Designing a minibinder for a peptidase C39-like protein

A tryptophan on a helix of the target, next to an arginine and one turn from a glutamate, marks the site studied here. The target is a peptidase C39-like domain-containing protein from Candidatus Aminicenantes bacterium, and the binder has 63 residues and three helices. All structures and binding effects below are inferred by computation, not observed.

Target sequence: MIDDFIPEDNEYYRKFYEKQKKGSCGIACVAVYFHKNIKDVLRVDFPNYKGHMSIRDLHSLLILKYGLQCKWRNNHCKKTINLPPNKSAFARIQWVGKGGKFHGYSSWHEASCNTHFILIDADRFFTNDGGWAEIRWLPEYLEPGYITSYIEVPR

Starting binder: MTAEEEIREIARTFRERLERLAPYLSRGQKFRLRLDLRAALVERFPDADLPDFIDRVVFQIRV

Here is the predicted structure of the unmutated complex.
Amino acid sequence: MIDDFIPEDNEYYRKFYEKQKKGSCGIACVAVYFHKNIKDVLRVDFPNYKGHMSIRDLHSLLILKYGLQCKWRNNHCKKTINLPPNKSAFARIQWVGKGGKFHGYSSWHEASCNTHFILIDADRFFTNDGGWAEIRWLPEYLEPGYITSYIEVPR
Amino acid sequence: MTAEEEIREIARTFRERLERLAPYLSRGQKFRLRLDLRAALVERFPDADLPDFIDRVVFQIRV
Repeated sequence: MIDDFIPEDNEYYRKFYEKQKKGSCGIACVAVYFHKNIKDVLRVDFPNYKGHMSIRDLHSLLILKYGLQCKWRNNHCKKTINLPPNKSAFARIQWVGKGGKFHGYSSWHEASCNTHFILIDADRFFTNDGGWAEIRWLPEYLEPGYITSYIEVPR
Repeated sequence: MTAEEEIREIARTFRERLERLAPYLSRGQKFRLRLDLRAALVERFPDADLPDFIDRVVFQIRV
């Protein structure tokens, strides 16, 4: 009865986690947005990738390699963003908040150095390790983090 | 046993198992497991009045 709903074997998730390339969350979001193979983004479009991507790197990539009309915006550490209907966003998540708050780390500095990217598209958002989910679950996904900045892009 | 009591018991057992697996799971994997549990509970308990209750129970599971 209870076991019918709760998977007893999480070997799939362990193998998936072990196979997932750390630090590739921004690259995965770019690949999804442009409907490209992630290897092409890494090897052809961003050959200088060094295992991490700052929001400045992402902004430069979108403009310089893809010629995209986009705008980098401060989100003031909110759990939501206000997007026009014709826009999507590459959102930077950090575990820092207003007034020097931080969560899950030993210091504000450590928390602020740990970032994650997601893609917000209409009523959905994408993560490299969780796939697509409905936007109404975004605050739950973020907890206890915030969207600190985002890059607004065409849908 | 009511549907609500059964849902709470399932969530308690799920939380216990997730706590043991949490060190091996990423943020998105833990999130996906909770969404999968939600989907399974909505399917098993199709009463139109339960989806909000299920959401509250499932998304209080944090590890």

Initially, binder helix 1 lies along target I2, F5 and I6, while helices 2 and 3 meet that tryptophan, target W137. Replacements are always in the binder, made on the best design so far.

1. Problem: What does the charge reversal E6->K in helix 1 do? Solution: It is predicted to be neutral. Neither side chain makes lasting contact with the target, which probably explains the indifference. The starting design stays.

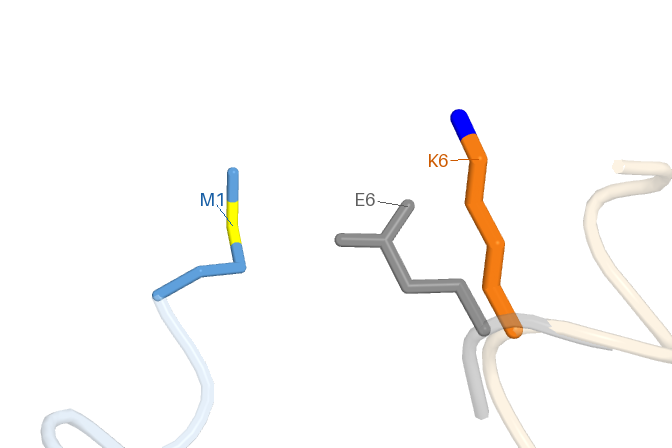
E6->K near target M1, with the old side chain gray, the new one orange and the target blue. The close-ups each come from a single predicted structure, whose polar contacts are dashed; only those that persist from model to model count as bonds in the text.

2. Problem: How does F45->N, in a loop, fare? Solution: It is expected to make little difference and is not kept. Neither residue steadily touches the target. Elsewhere, helix 1 gains packing against target I2 and I6, while binder F31 leaves target A133.

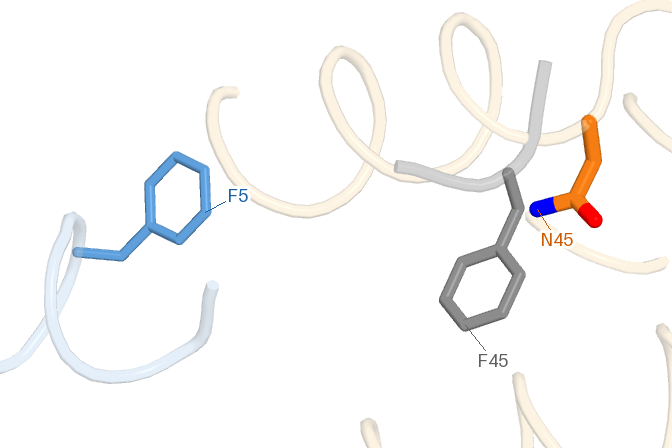
F45->N, shown with target F5.

3. Problem: What follows from combining L25->A in a loop, L41->R in helix 2 and F59->H in helix 3? Solution: The set is computed to be unfavorable and is dropped. The leucines only grazed the target, whereas F59 rested against target W137 and E140. The new binder cannot be placed reliably, so contacts cannot identify the cause.

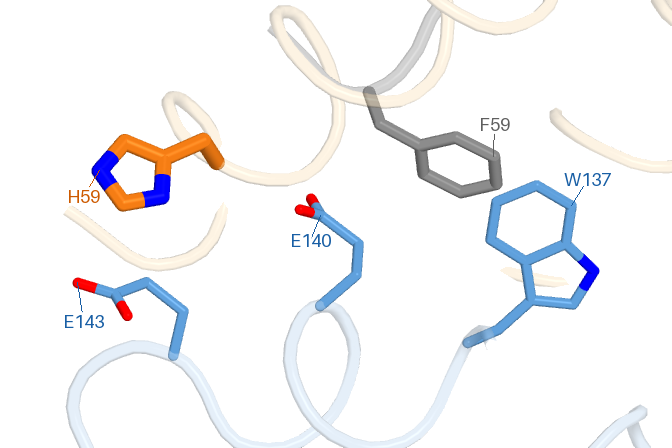
F59->H overlaid on the earlier pose, with target W137, E140 and E143.

4. Problem: What about E9->D in helix 1 with L41->F and R44->Q in helix 2? Solution: Together they are predicted to be neutral, and none is retained. Position 9 loses a faint contact with target I2. Binder F41 now leans on that isoleucine, while Q44 gives up the arginine's packing against target F5, so gains and losses may cancel.

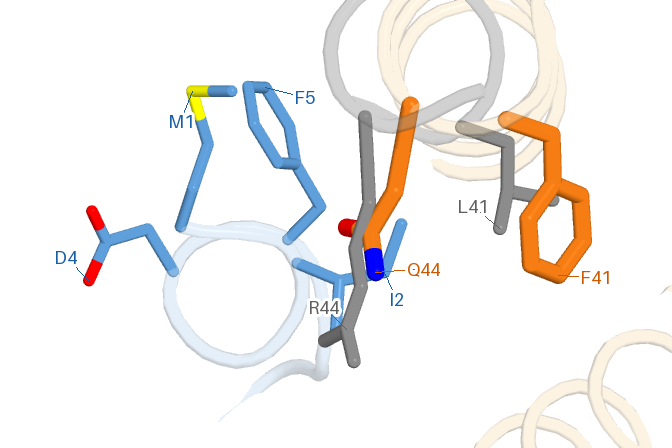
R44->Q and L41->F beside target M1, I2, D4 and F5.

5. Problem: Does R38->F in helix 2 change predicted binding? Solution: It is expected to hurt and is discarded. Binder R38 lay against target W137 but close to the like charge of target R136. Phenylalanine removes that charge, yet no dependable binding arrangement emerges. The position may prefer a polar side chain.

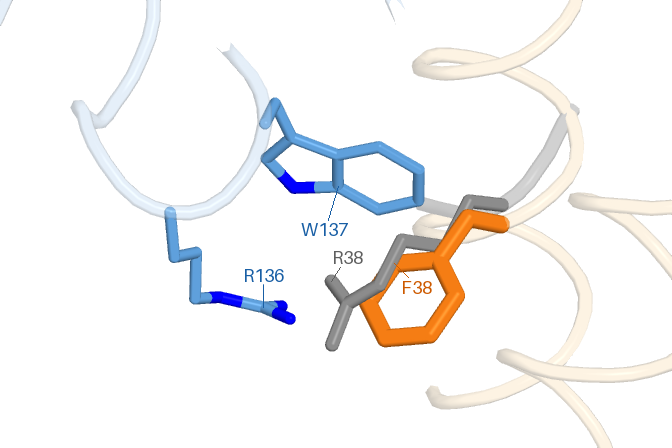
R38->F beside target R136 and W137.

6. Problem: What is the effect of R44->K in helix 2? Solution: It is computed to be neutral, so arginine stays. Both long, positive side chains lie against target F5, apparently doing the same job.

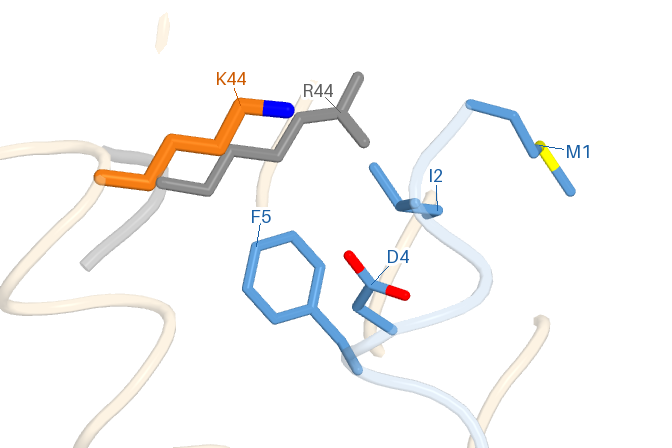
R44->K with target M1, I2, D4 and F5.

7. Problem: How does F59->K in helix 3 compare? Solution: It is predicted to be beneficial, giving a new best design so far. Lysine keeps the contacts with target W137 and E140, and plausibly suits both: a hydrocarbon stem for the ring, a positive tip for the acid. Binder D55 also gains a salt bridge to target R136, and binder R62 a hydrogen bond to the backbone of target E140.

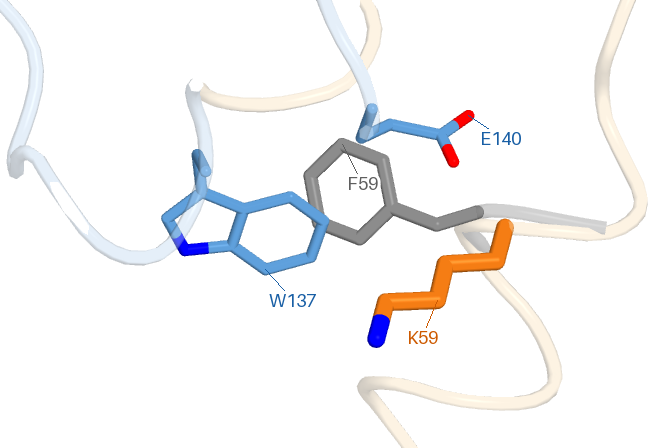
F59->K beside target W137 and E140.

8. Problem: What happens with G28->N in helix 2? Solution: It is computed to be unfavorable, and glycine stays. The glycine backbone hydrogen-bonded to target D129. Asparagine instead touches target T127 and bonds to target Y141 and the N128 backbone, while binder S26 also loses its bond to target D129. The new bonds seemingly fail to repay those losses.

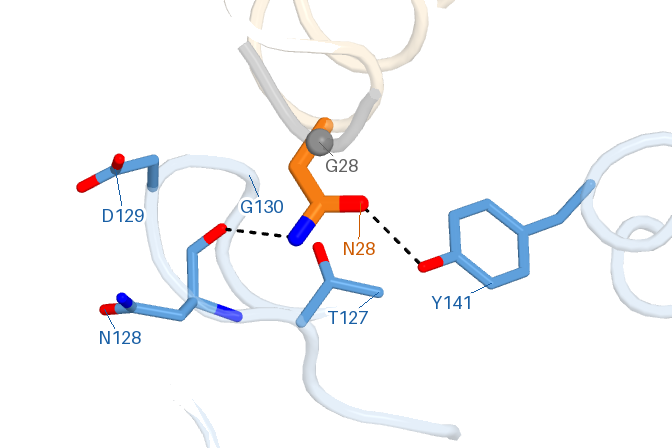
G28->N among target T127, N128, D129, G130 and Y141.

9. Problem: How does the charge-preserving R27->K in helix 2 fare? Solution: It is predicted to be deleterious and is set aside. Lysine still meets target W95 and bonds to the backbones of target Y141 and E143, but packs against target L142 instead of Y141. Binder R62 also loses its backbone bond to target E140. Arginine's flat end may fit these aromatic neighbors better.

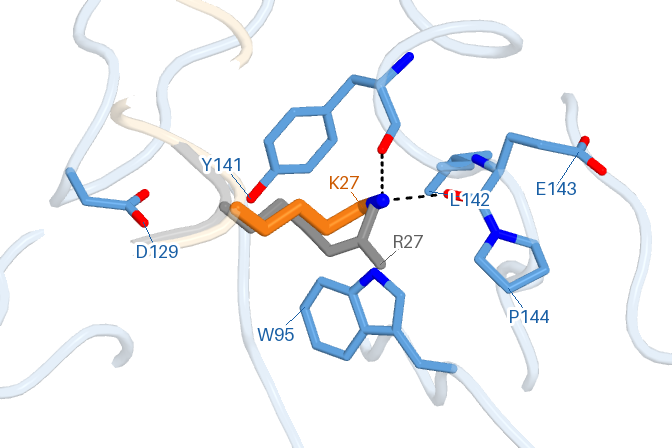
R27->K with target W95, Y141, L142 and E143.

10. Problem: What does R62->M do in the binder's tail? Solution: It is expected to hurt and is not adopted. Arginine formed a salt bridge and a backbone hydrogen bond with target E140 and touched target E143. Uncharged methionine only brushes E140, and binder R34 loses its own bridge to that acid, suggesting that charge pairing matters here.

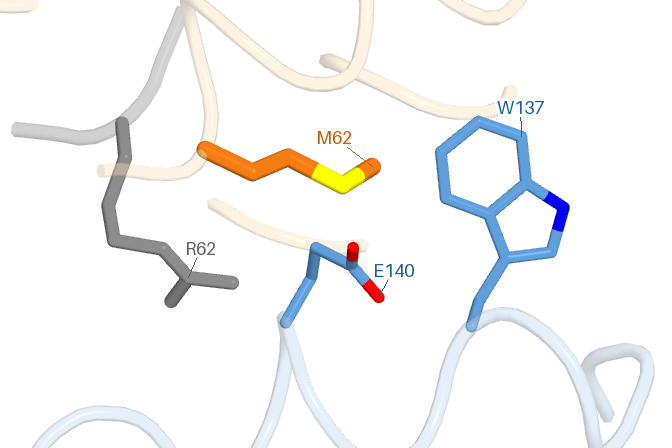
R62->M with target W137 and E140, the old binder overlaid on the new pose.

11. Problem: What results from I10->A and P23->D in helix 1, S26->N in the following loop and A40->L in helix 2? Solution: The combination is computed to be unfavorable and is dropped. Binder N26 gains packing with target Y17 but lacks serine's hydrogen bond to target D129, and binder L40 reaches target M1 as well as F5. Position 23 loses its faint contacts, and helix 1 loosens from target I2, I6 and P7. No single replacement can be blamed.

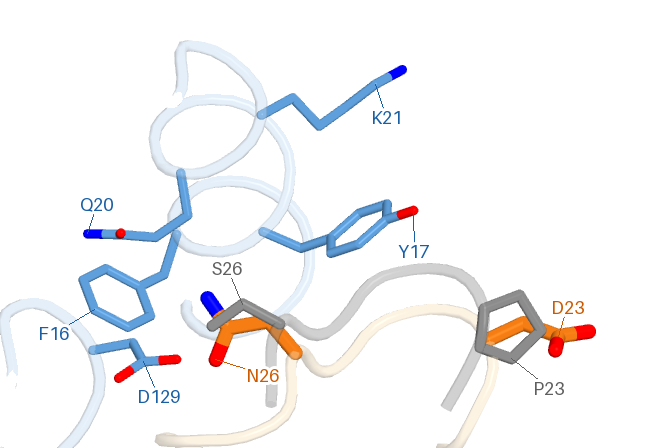
S26->N and P23->D near target F16, Y17, Q20, K21 and D129.

12. Problem: How do R17->M in helix 1, S26->K in the loop and R27->I in helix 2 fare together? Solution: They are predicted to be strongly deleterious, and none is kept. Binder M17 loses target P7, and binder K26 reaches target Q20 but makes no hydrogen bond to D129. Binder I27 retains only target W95, giving up Y141 and E143. The lost hydrogen bonds may contribute, though their effects are not separated.

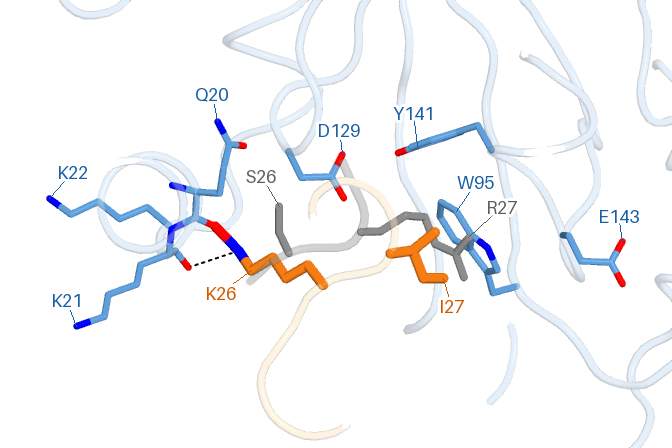
R27->I and S26->K with target Q20, W95, D129, Y141 and E143.

13. Problem: What comes of R20->Q in helix 1 with R27->H and R32->W in helix 2? Solution: They are expected to help, and all enter the best design so far. Binder R32 bonded to the backbones of target G130 and W132; tryptophan spreads across target D129 through A133 and hydrogen-bonds to target T127 and D129. Binder H27 sits against target W95 and P144 without arginine's backbone bonds, and position 20 loses a marginal contact. The broad ring covering the target's glycines is a plausible source of the gain, but it is not tested alone.

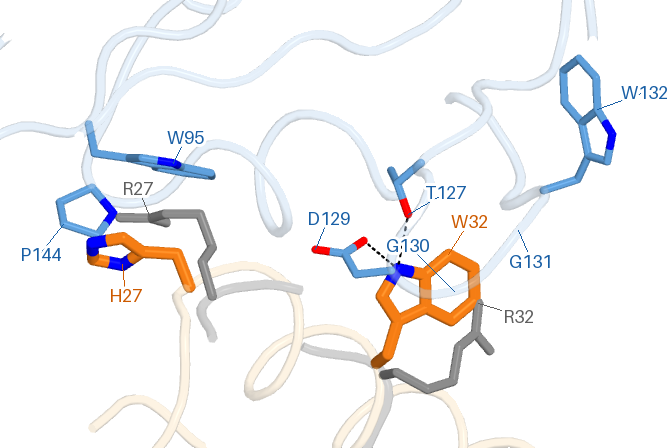
R32->W and R27->H with target W95, T127, D129, G130, G131, W132 and P144.

14. Problem: What about L21->M in helix 1, R38->Q in helix 2, and S26->D and A48->S in loops? Solution: The set is computed to be favorable and is carried forward. The binder shifts, its D26 hydrogen-bonds to target Y17, which serine only skimmed, and its H27 gains target Y141. Binder Q38 stays against target W137 while presumably easing repulsion from target R136. Positions 21 and 48 have no stable contact before or after. Credit belongs to the group.

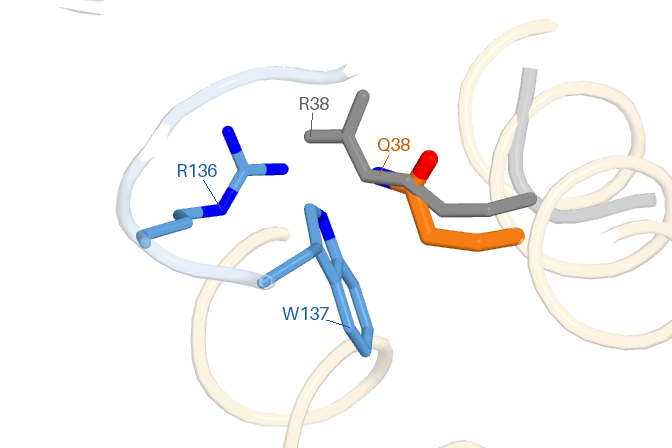
R38->Q beside target R136 and W137.

15. Problem: What does R62->M in the tail do in this altered binder? Solution: It is expected to hurt greatly, so arginine stays. The salt bridges from binder R62 and R34 to target E140 both disappear again. The binder moves, gaining helix 1 contacts but losing the D26 bond to target Y17 and the H27 packing against target Y141. Arginine may help hold the whole arrangement in place.

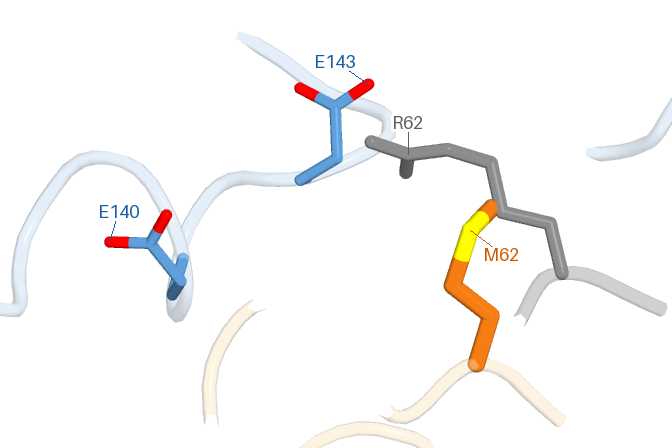
R62->M near target E140 and E143.

16. Problem: What follows from F31->E, L35->R and D36->F in helix 2 with D55->A in helix 3? Solution: This design is computed to be highly unfavorable and is discarded. Binder F31 nestled among target F125, W137, E140 and Y141, and binder L35 touched target W137. Binder D36 and D55 paired with target R14 and R136, respectively. No trustworthy complex is obtained, but putting charges on an aromatic patch while removing salt bridges is a likely cause.

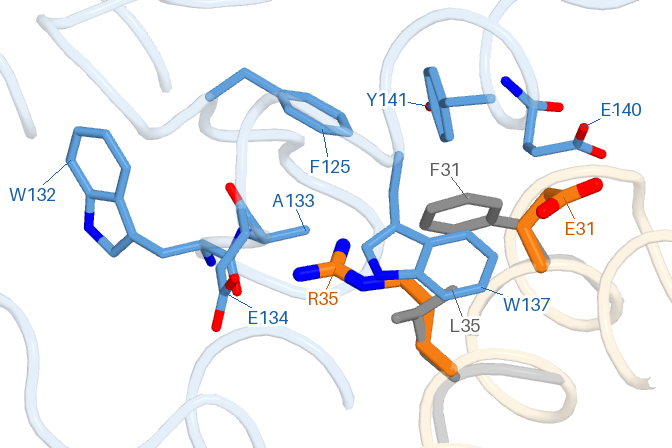
F31->E and L35->R overlaid on the earlier pose, with target F125, W132, W137, E140 and Y141.

17. Problem: How do D26->S in the loop, Q38->K in helix 2 and K59->F in helix 3 fare? Solution: They are predicted to be strongly deleterious and are not kept. Serine still bonds to target Y17, and the other two still meet target W137. However, binder K38 returns a positive charge beside target R136, F59 removes one beside target E140, and binder R34 loses its bridge to that acid. Poorer charge matching may underlie the joint result.

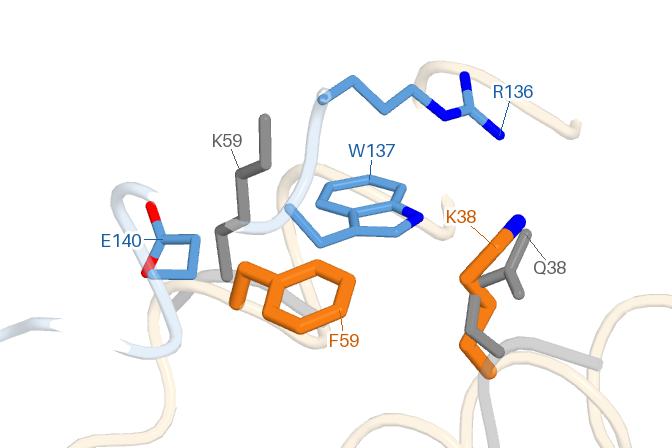
K59->F and Q38->K with target R136, W137 and E140.

The overall best is design 14, carrying R20->Q, L21->M, S26->D, R27->H, R32->W, R38->Q, A48->S and F59->K. It is computed to be far more favorable than the start, with a confidently modelled interface.

Final binder: MTAEEEIREIARTFRERLEQMAPYLDHGQKFWLRLDLQAALVERFPDSDLPDFIDRVVKQIRV

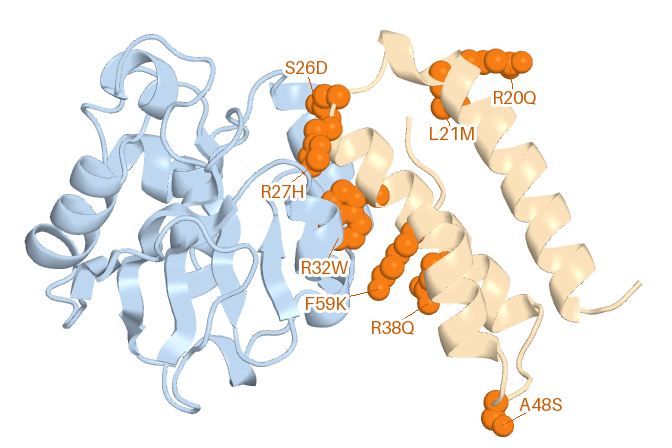
The final complex, with the target pale blue, the binder pale orange and side chains that differ from the start as orange spheres.

The predictions favor an interface carried by binder helices 2 and 3 and their adjoining loops. Its core is aromatic F31 among target F125, W137 and Y141, with nonpolar L35 and V58 of the binder against target W137. Complementary charges surround it: binder R34, K59 and R62 near target E140, and binder D36 and D55 opposite target R14 and R136. Single replacements support lysine at 59, arginine at 62 and glycine at 28. With evidence mainly from combinations, the predictions also favor tryptophan at 32 over the target's glycine-containing strand, a flat polar side chain at 27, a hydrogen-bond partner for target Y17 at 26, and a neutral polar residue at 38. They disfavor methionine at 62, asparagine at 28, lysine at 27 and phenylalanine at 38, and, less certainly, charges at 31 and 35 or a positive charge facing target R136.